Student: What is the target here, and what does the starting antibody look like? I have these sequences.
Target: MIDVTIQTGDMYWCDLGAGGDSDKIRKMRPVIVVKCEQNSTLAHVVPLTGNPHKPRNLRHITIMGYGLHKPSTTLIEQVCLVEKASLNGRIGSIRGTEELEQILTCLAQYFSPDAA
Starting antibody, heavy-chain (VH) and light-chain (VL) variable domains: VH: DVQLQESGPSLVKPSQTLSLTCSVTGDSVSDELWSWIRKFPGNRLEYMGYVNPAGSTYYNPSLKSRISITRDTSKNQYYLDLNSVTTEDTATYYCANLPNGYWGQGTLVTVSA VL: DIVLTQSPATLSVTPGNSVSLSCRASQSIEQNLHWYQQKSHESPRLLIKAANTLMSGIPSRFSGSGSGTDFTLSINSVETEDFGMYFCQQVLSRPRTFGGGTKLEIK

The two are predicted to dock like this:
Amino acid sequence: MIDVTIQTGDMYWCDLGAGGDSDKIRKMRPVIVVKCEQNSTLAHVVPLTGNPHKPRNLRHITIMGYGLHKPSTTLIEQVCLVEKASLNGRIGSIRGTEELEQILTCLAQYFSPDAA
Amino acid sequence: DVQLQESGPSLVKPSQTLSLTCSVTGDSVSDELWSWIRKFPGNRLEYMGYVNPAGSTYYNPSLKSRISITRDTSKNQYYLDLNSVTTEDTATYYCANLPNGYWGQGTLVTVSA
Amino acid sequence: DIVLTQSPATLSVTPGNSVSLSCRASQSIEQNLHWYQQKSHESPRLLIKAANTLMSGIPSRFSGSGSGTDFTLSINSVETEDFGMYFCQQVLSRPRTFGGGTKLEIK
Repeated sequence: MIDVTIQTGDMYWCDLGAGGDSDKIRKMRPVIVVKCEQNSTLAHVVPLTGNPHKPRNLRHITIMGYGLHKPSTTLIEQVCLVEKASLNGRIGSIRGTEELEQILTCLAQYFSPDAA
Repeated sequence: DVQLQESGPSLVKPSQTLSLTCSVTGDSVSDELWSWIRKFPGNRLEYMGYVNPAGSTYYNPSLKSRISITRDTSKNQYYLDLNSVTTEDTATYYCANLPNGYWGQGTLVTVSA
Repeated sequence: DIVLTQSPATLSVTPGNSVSLSCRASQSIEQNLHWYQQKSHESPRLLIKAANTLMSGIPSRFSGSGSGTDFTLSINSVETEDFGMYFCQQVLSRPRTFGGGTKLEIK
């Protein structure tokens, strides 16, 4: 039996439901775990998209490889909380990479007031 | 089209500080994570550290308090300072943005009396 | 630190033949291994990201495989432009480390 621990930087398929005001159509989407506590049933995740509809003034990082079938762009402004049980099908991990450091930095800056 | 170019002295005396500049064009130093890597004689590569978009740094523990990586966003440059060098620090030094595979051409720095 | 051991240290090959280069990690790094090529007087060039993802602009004769501790870079039908040094790099654990390299040379 393999003991699988979810860690920051791990990527999973996750059912995030319908976007916006659309009805409850199930929508499976790759996500990156950005915060996960051992003694919680919850994890914070950032969704990935292969669709290049990104805001012009918001830095999105594109990830290629690591088990992803195509270039996948982070949607850091859509960070959300999910049940760990909703994390299905592990894709891979960017743990230890400069990509992860950059994603976490951008996420932190997104929520921070401007210094100037 | 991102380009990186290292500059600095090719000869440094032992116990001095090795100081290098990386000039970046085609991207903003404030928007990416920028690294220094060195290649020793005998083809051994060592990851030295980085500066991230927030200005925070990571340094390889093997270099500990000898290394400093800084940046000047107004000049679009970032820098390497390596203190108290010895002949063991003789290497070709590269600046790089590794996630996108951009490297400078490298600069050979020789440490000798 | 995670040690990467590349073998062989030198590989002599006649153009047109296929080769495989090995990289072994001292502990599991999952798929978090990159392959670089460095020709004489050039900077390293990223060939393969995350064990098996071929970078844009890299010829399809290059491929990567493996996970965990054992990784292989394969070159199908080596061309004269392929001679040079090949390095693996692990990016799972800090500090990020490189293998000692394999020199690919003409036989």

Tutor: The target is a PemK/MazF family toxin from *Neglectibacter timonensis*, the toxin half of a type II toxin-antitoxin system. Toxins of this family typically cut RNA. Everything said here about structure and binding is inferred by computation; none of it is observed in an experiment. Residue numbers simply run along each chain, not by an antibody numbering scheme.

Student: Where on the toxin does the antibody sit?

Tutor: On a helix with many acids, including E98, E99, E101, Q102, T105 and Q109, plus the loops beside it: R59, M64 to G67, and I94 to T97. In the starting model the heavy chain mostly covers the helix, while the light chain covers the loops around Y66 and R95 and also reaches E99 and E101.

Student: The first mutant has two changes, heavy-chain P99→S in CDR-H3 and light-chain Q31→L in CDR-L1. What do the old residues do?

Tutor: P99 rests against the target's E98, and Q31 only grazes Y66 and G67. Predicted affinity increases, so this mutant becomes the best design so far. S99 now makes a backbone H-bond to E98, and L31 packs against Y66, although heavy-chain Y47 loses its H-bond to E98. A greasy leucine probably suits an aromatic neighbor better than glutamine does, but the two changes are not separated.

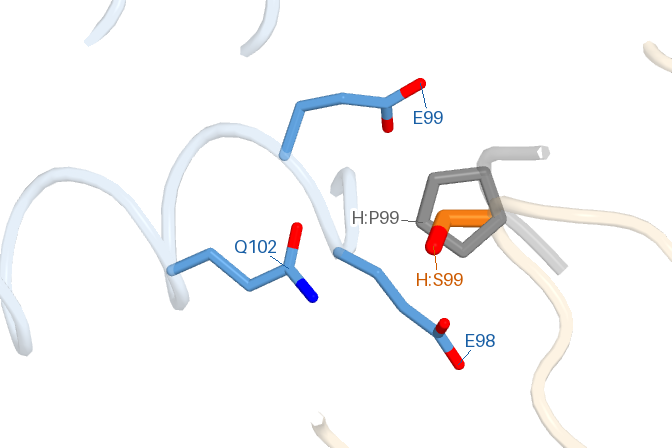
Heavy-chain P99→S near the target's E98, E99 and Q102, with the old side chain gray, the new one orange and the target residues blue. The close-ups each come from a single predicted structure, whose polar contacts are dashed; a bond that most other predictions lack is treated as absent in the text.

Student: Next come three changes together: heavy-chain D31→Y in CDR-H1, heavy-chain L98→R in CDR-H3 and light-chain V91→L in CDR-L3.

Tutor: D31 has no steady contact at this point. L98 packs on E98 and gives it a backbone H-bond, and V91 packs on T97 and pairs with it backbone to backbone. Predicted affinity decreases, and the earlier mutant is kept. The model can't place this one reliably, so there are no new contacts to interpret. An arginine facing E98 looks attractive on charge alone, yet it doesn't rescue the trio, and we can't tell which change does the harm.

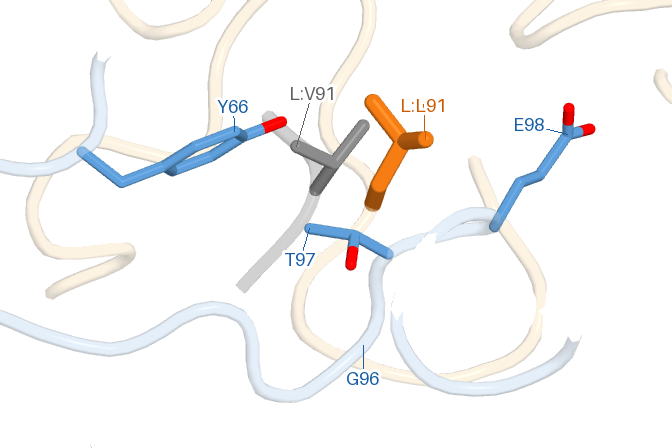
Light-chain V91→L near the target's Y66, G96, T97 and E98.

Student: What about heavy-chain L98→V with light-chain H34→L in CDR-L1 and A50→P in CDR-L2?

Tutor: L98 has the E98 contacts just described, H34 only brushes Y66, and A50 packs on Y66. Predicted affinity stays about level, so the best design so far doesn't change. V98 has little left of the E98 contact, L34 touches nothing steadily, and P50 packs on both G65 and Y66. Perhaps the gain at position 50 offsets the loss at 98, but the combined result can't show that.

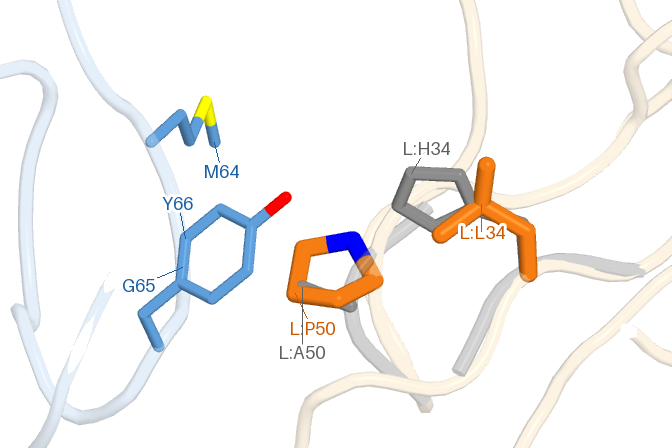
Light-chain A50→P and H34→L near the target's M64, G65 and Y66.

Student: Now a single change, heavy-chain L33→M in CDR-H1.

Tutor: L33 lies against E98 and E101 on the helix. Swapping it leaves predicted affinity essentially where it was, and L33 stays. M33 keeps both contacts and adds Q102. Leucine and methionine are both hydrophobic and similar in size, which probably explains why so little changes.

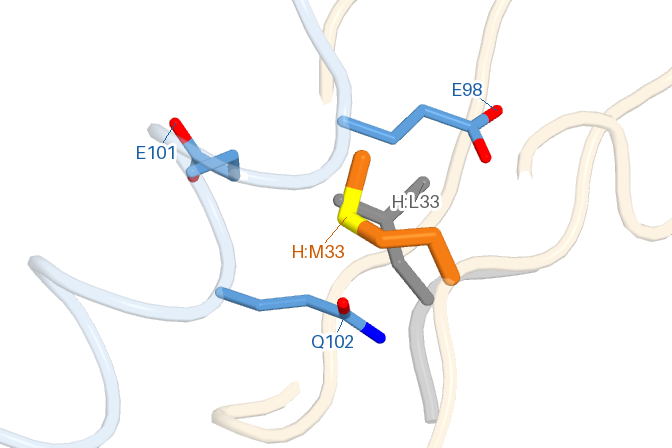
Heavy-chain L33→M near the target's E98, E101 and Q102.

Student: And the same L33→M combined with two light-chain changes, T53→I in CDR-L2 and V91→T in CDR-L3?

Tutor: T53 packs on M64, while V91 has its packing and backbone pairing with T97. This time predicted affinity decreases, and the mutant is dropped. Its pose is too uncertain to read contacts from. Since L33→M is neutral alone in this same background, suspicion falls on the light-chain changes, singly or together.

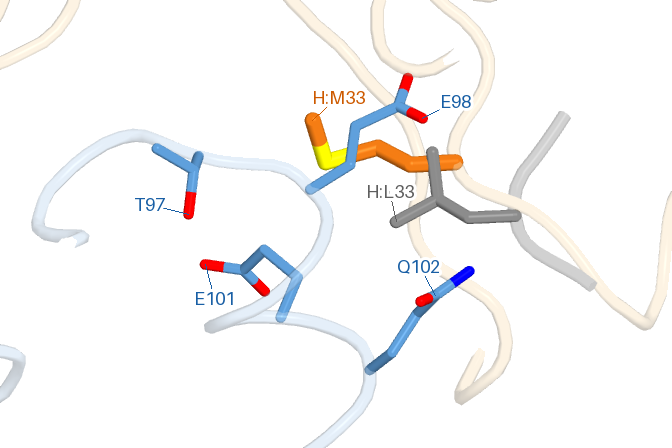
Heavy-chain L33→M, from the triple mutant, near the target's T97, E98, E101 and Q102.

Student: Light-chain A50→V comes next, on its own. It adds only a little bulk.

Tutor: A50 is the small CDR-L2 residue packed on Y66. Predicted affinity decreases sharply, so alanine remains. The model no longer offers a trustworthy pose. A likely reason is that the bulkier, branched side chain is hard to fit here, though compact proline was tolerated in the earlier triple mutant.

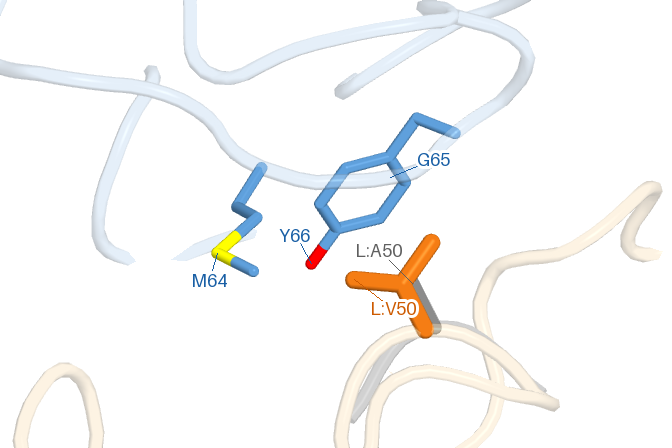
Light-chain A50→V, laid onto the earlier design's pose, near the target's M64, G65 and Y66.

Student: Then two light-chain changes, T53→G in CDR-L2 and R96→I in CDR-L3?

Tutor: T53 packs on M64, and the side chain of R96 H-bonds to the backbone of G96. Predicted affinity falls by a large margin, and the pair is rejected. Again the binding pose is unclear. Isoleucine can't H-bond through its side chain or carry a positive charge beside this acidic helix, and glycine has no side chain to pack, so either change could contribute.

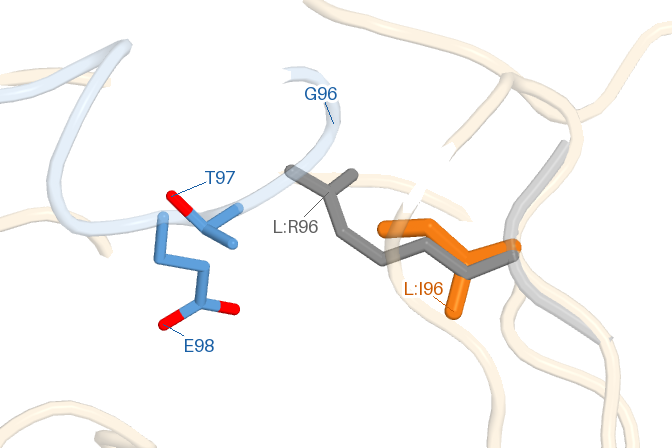
Light-chain R96→I, laid onto the earlier design's pose, near the target's G96, T97 and E98.

Student: How about light-chain N32→Q in CDR-L1?

Tutor: N32 packs on Y66, and its side chain H-bonds to the backbone of S93 and R95. Predicted affinity increases, and this mutant is now the best design so far. Q32 keeps all those contacts. Elsewhere, light-chain T53 gains packing on G65, while V91 loses its backbone pairing with T97. Glutamine has the same amide group on a longer side chain, which may suit this spot, but the listed contacts alone don't explain the gain.

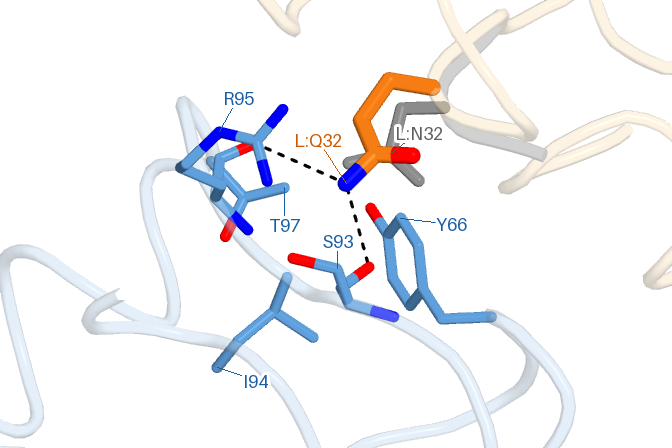
Light-chain N32→Q near the target's Y66, S93, I94, R95 and T97.

Student: At that same position, what happens with Q32→M?

Tutor: Q32 has the contacts we just saw: packing on Y66 and side-chain H-bonds to the backbone of S93 and R95. Predicted affinity drops steeply, and Q32 stays. No dependable pose emerges. Methionine is about as long as glutamine but lacks the amide, so the lost H-bonds are the probable cause.

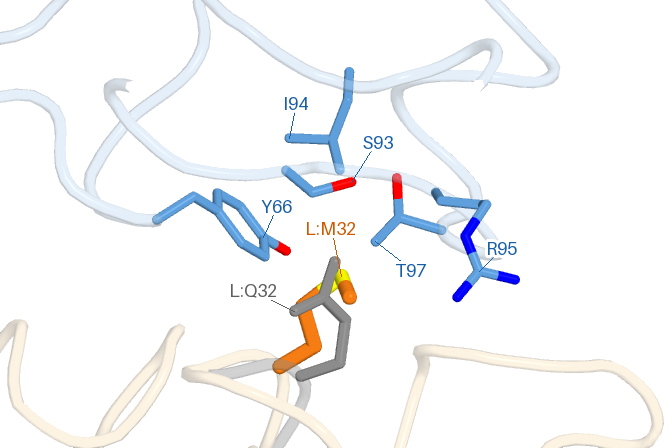
Light-chain Q32→M near the target's Y66, S93, I94, R95 and T97.

Student: Back to position 50 of the light chain, now with A50→L.

Tutor: In the current best design, A50 packs on G65 and Y66. Predicted affinity decreases greatly, and A50 is retained. The mutant's placement is unreliable. As with valine, the extra bulk is the likeliest problem.

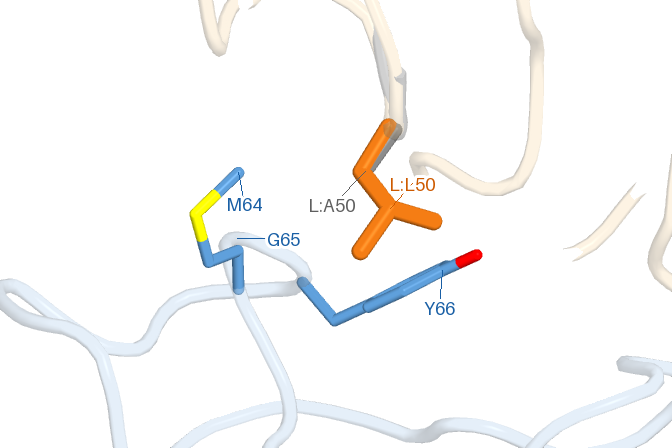
Light-chain A50→L, laid onto the earlier design's pose, near the target's M64, G65 and Y66.

Student: The next mutant pairs heavy-chain L98→I with light-chain V91→T, both in the third CDR loops.

Tutor: L98 packs on E98 and makes a backbone H-bond to it; V91 now makes only faint contact with R95, G96 and T97. The result is a large decrease in predicted affinity, so neither change is carried forward. The modelled interface can't be trusted in detail. Both swaps are modest in size, and the contacts don't show which one matters or why.

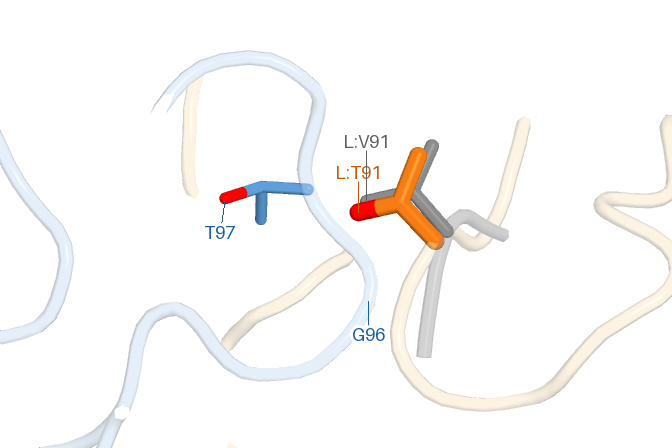
Light-chain V91→T near the target's G96 and T97.

Student: Heavy-chain L33→K puts a positive charge next to all those acids. What does L33 touch now?

Tutor: It packs on E98, E101 and Q102. Despite the nearby acids, predicted affinity decreases strongly, and L33 remains. The model gives no clear picture of where K33 goes. Perhaps the charge doesn't make up for losing a hydrophobic side chain at this spot.

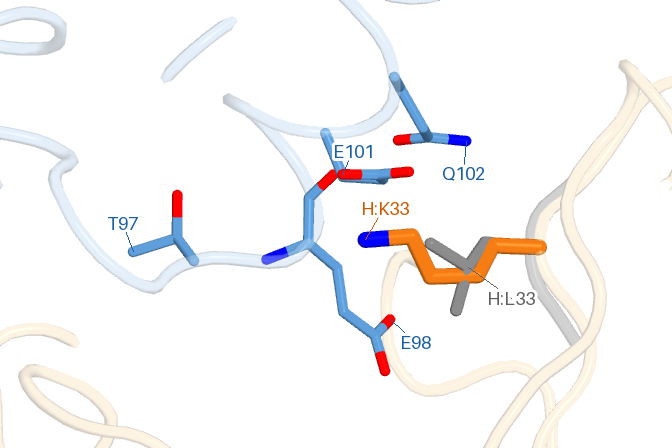
Heavy-chain L33→K, laid onto the earlier design's pose, near the target's T97, E98, E101 and Q102.

Student: Its neighbor in CDR-H1 changes next: heavy-chain E32→L.

Tutor: E32 H-bonds to Q102. Predicted affinity increases by a large margin, making this the best design so far. L32 packs on R59, and both L33 and N97 of the heavy chain gain H-bonds to Q102, L33 through its backbone. There are losses too: heavy-chain N52 to T105, light-chain E30 to R90 and light-chain R94 to E101. Removing a negative charge near an acidic helix may help, but the contact changes don't fully account for so large a gain.

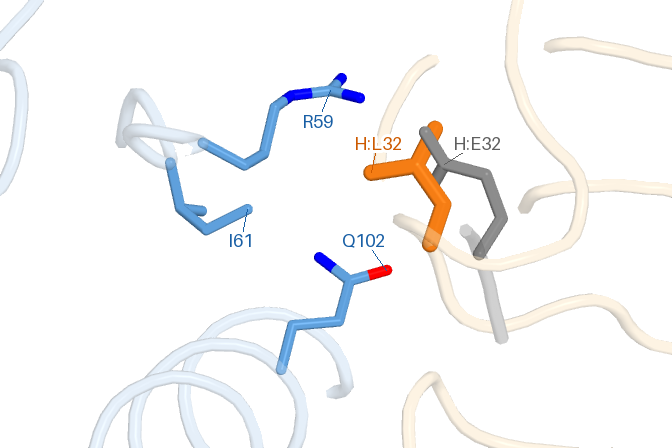
Heavy-chain E32→L near the target's R59, I61 and Q102.

Student: Now light-chain R96→K in CDR-L3, which keeps the charge.

Tutor: R96 uses its side chain to H-bond to the backbone of G96. Predicted affinity is practically unchanged, so arginine is kept. K96 makes the same H-bond. Both residues are long and positively charged, which probably makes them interchangeable here.

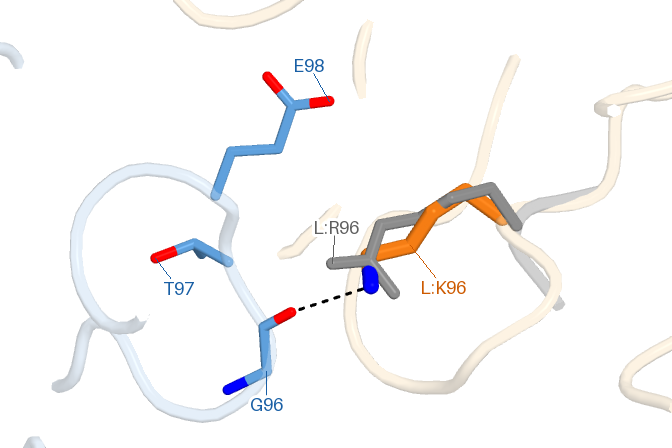
Light-chain R96→K near the target's G96, T97 and E98.

Student: And a triple: heavy-chain L33→M in CDR-H1, heavy-chain Y50→Q in CDR-H2 and light-chain R94→K in CDR-L3?

Tutor: L33 packs on E98, E101 and Q102, with a backbone H-bond to Q102. Y50 packs on E101 and H-bonds to it, while R94 hardly reaches E101. Predicted affinity increases, and the mutant is adopted. M33 keeps the packing, Q50 keeps the H-bond, and K94 forms a salt bridge with E101. Heavy-chain D31 gains a backbone H-bond to Q102, and light-chain R96 a salt bridge with E98. In exchange, heavy-chain S35 and L98 lose H-bonds to E98, and N97 loses its own to Q102. The new salt bridges suit the acidic helix, but no single change can claim the gain.

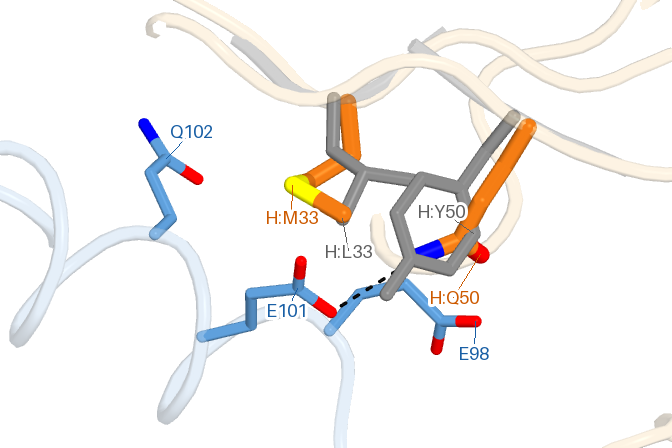
Heavy-chain L33→M and Y50→Q near the target's E98, E101 and Q102.

Student: So which design finishes on top?

Tutor: That last triple mutant. Its predicted affinity is far higher than the starting antibody's, and its modelled interface is confident. It carries E32→L, L33→M, Y50→Q and P99→S in the heavy chain, and Q31→L, N32→Q and R94→K in the light chain.
Final design: VH: DVQLQESGPSLVKPSQTLSLTCSVTGDSVSDLMWSWIRKFPGNRLEYMGQVNPAGSTYYNPSLKSRISITRDTSKNQYYLDLNSVTTEDTATYYCANLSNGYWGQGTLVTVSA VL: DIVLTQSPATLSVTPGNSVSLSCRASQSIELQLHWYQQKSHESPRLLIKAANTLMSGIPSRFSGSGSGTDFTLSINSVETEDFGMYFCQQVLSKPRTFGGGTKLEIK

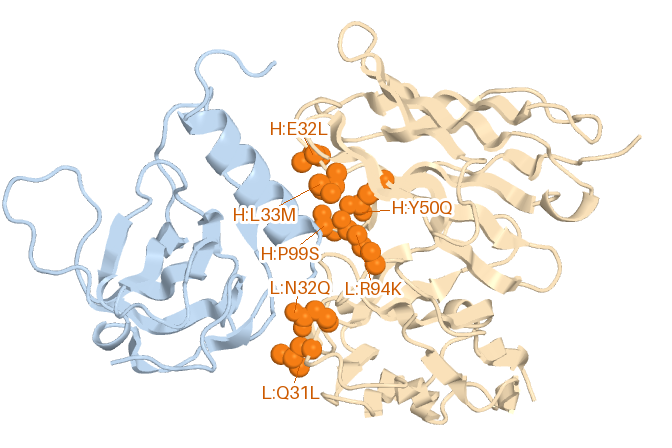
The whole final complex, with the target pale blue, the binder pale orange and the side chains that differ from the start shown as orange spheres.

Student: What does this target want from a binder, then?

Tutor: Against the helix, the predictions favor a hydrophobic residue at heavy-chain 33, where leucine and methionine both serve and lysine does not. They also favor leucine over glutamate at heavy-chain 32, beside R59. Positive charge suits light-chain 96, where arginine and lysine are equivalent, and probably 94, where lysine pairs with E101 in the final model.

Student: And around the loops?

Tutor: Light-chain 32 needs a side chain that can H-bond to the backbone of S93 and R95 while packing on Y66; glutamine is favored over asparagine, and methionine fares badly. Light-chain 50 should stay small: avoid valine and leucine, with proline only a possibility. Leucine at light-chain 31 looks suitable against Y66, though it was tested only alongside P99→S.

Student: Is there anything to leave alone?

Tutor: Be cautious with light-chain V91 and T53. Every mutant that changes either one has lower predicted affinity, but always with other changes present, so the blame is shared. Heavy-chain L98 is similar: its mutants range from neutral to much worse, and never in isolation. The broad lesson is to match the acidic helix with well-placed positive charge at its edge, keep hydrophobic packing where the heavy chain meets it, and avoid bulk beside G65 and Y66.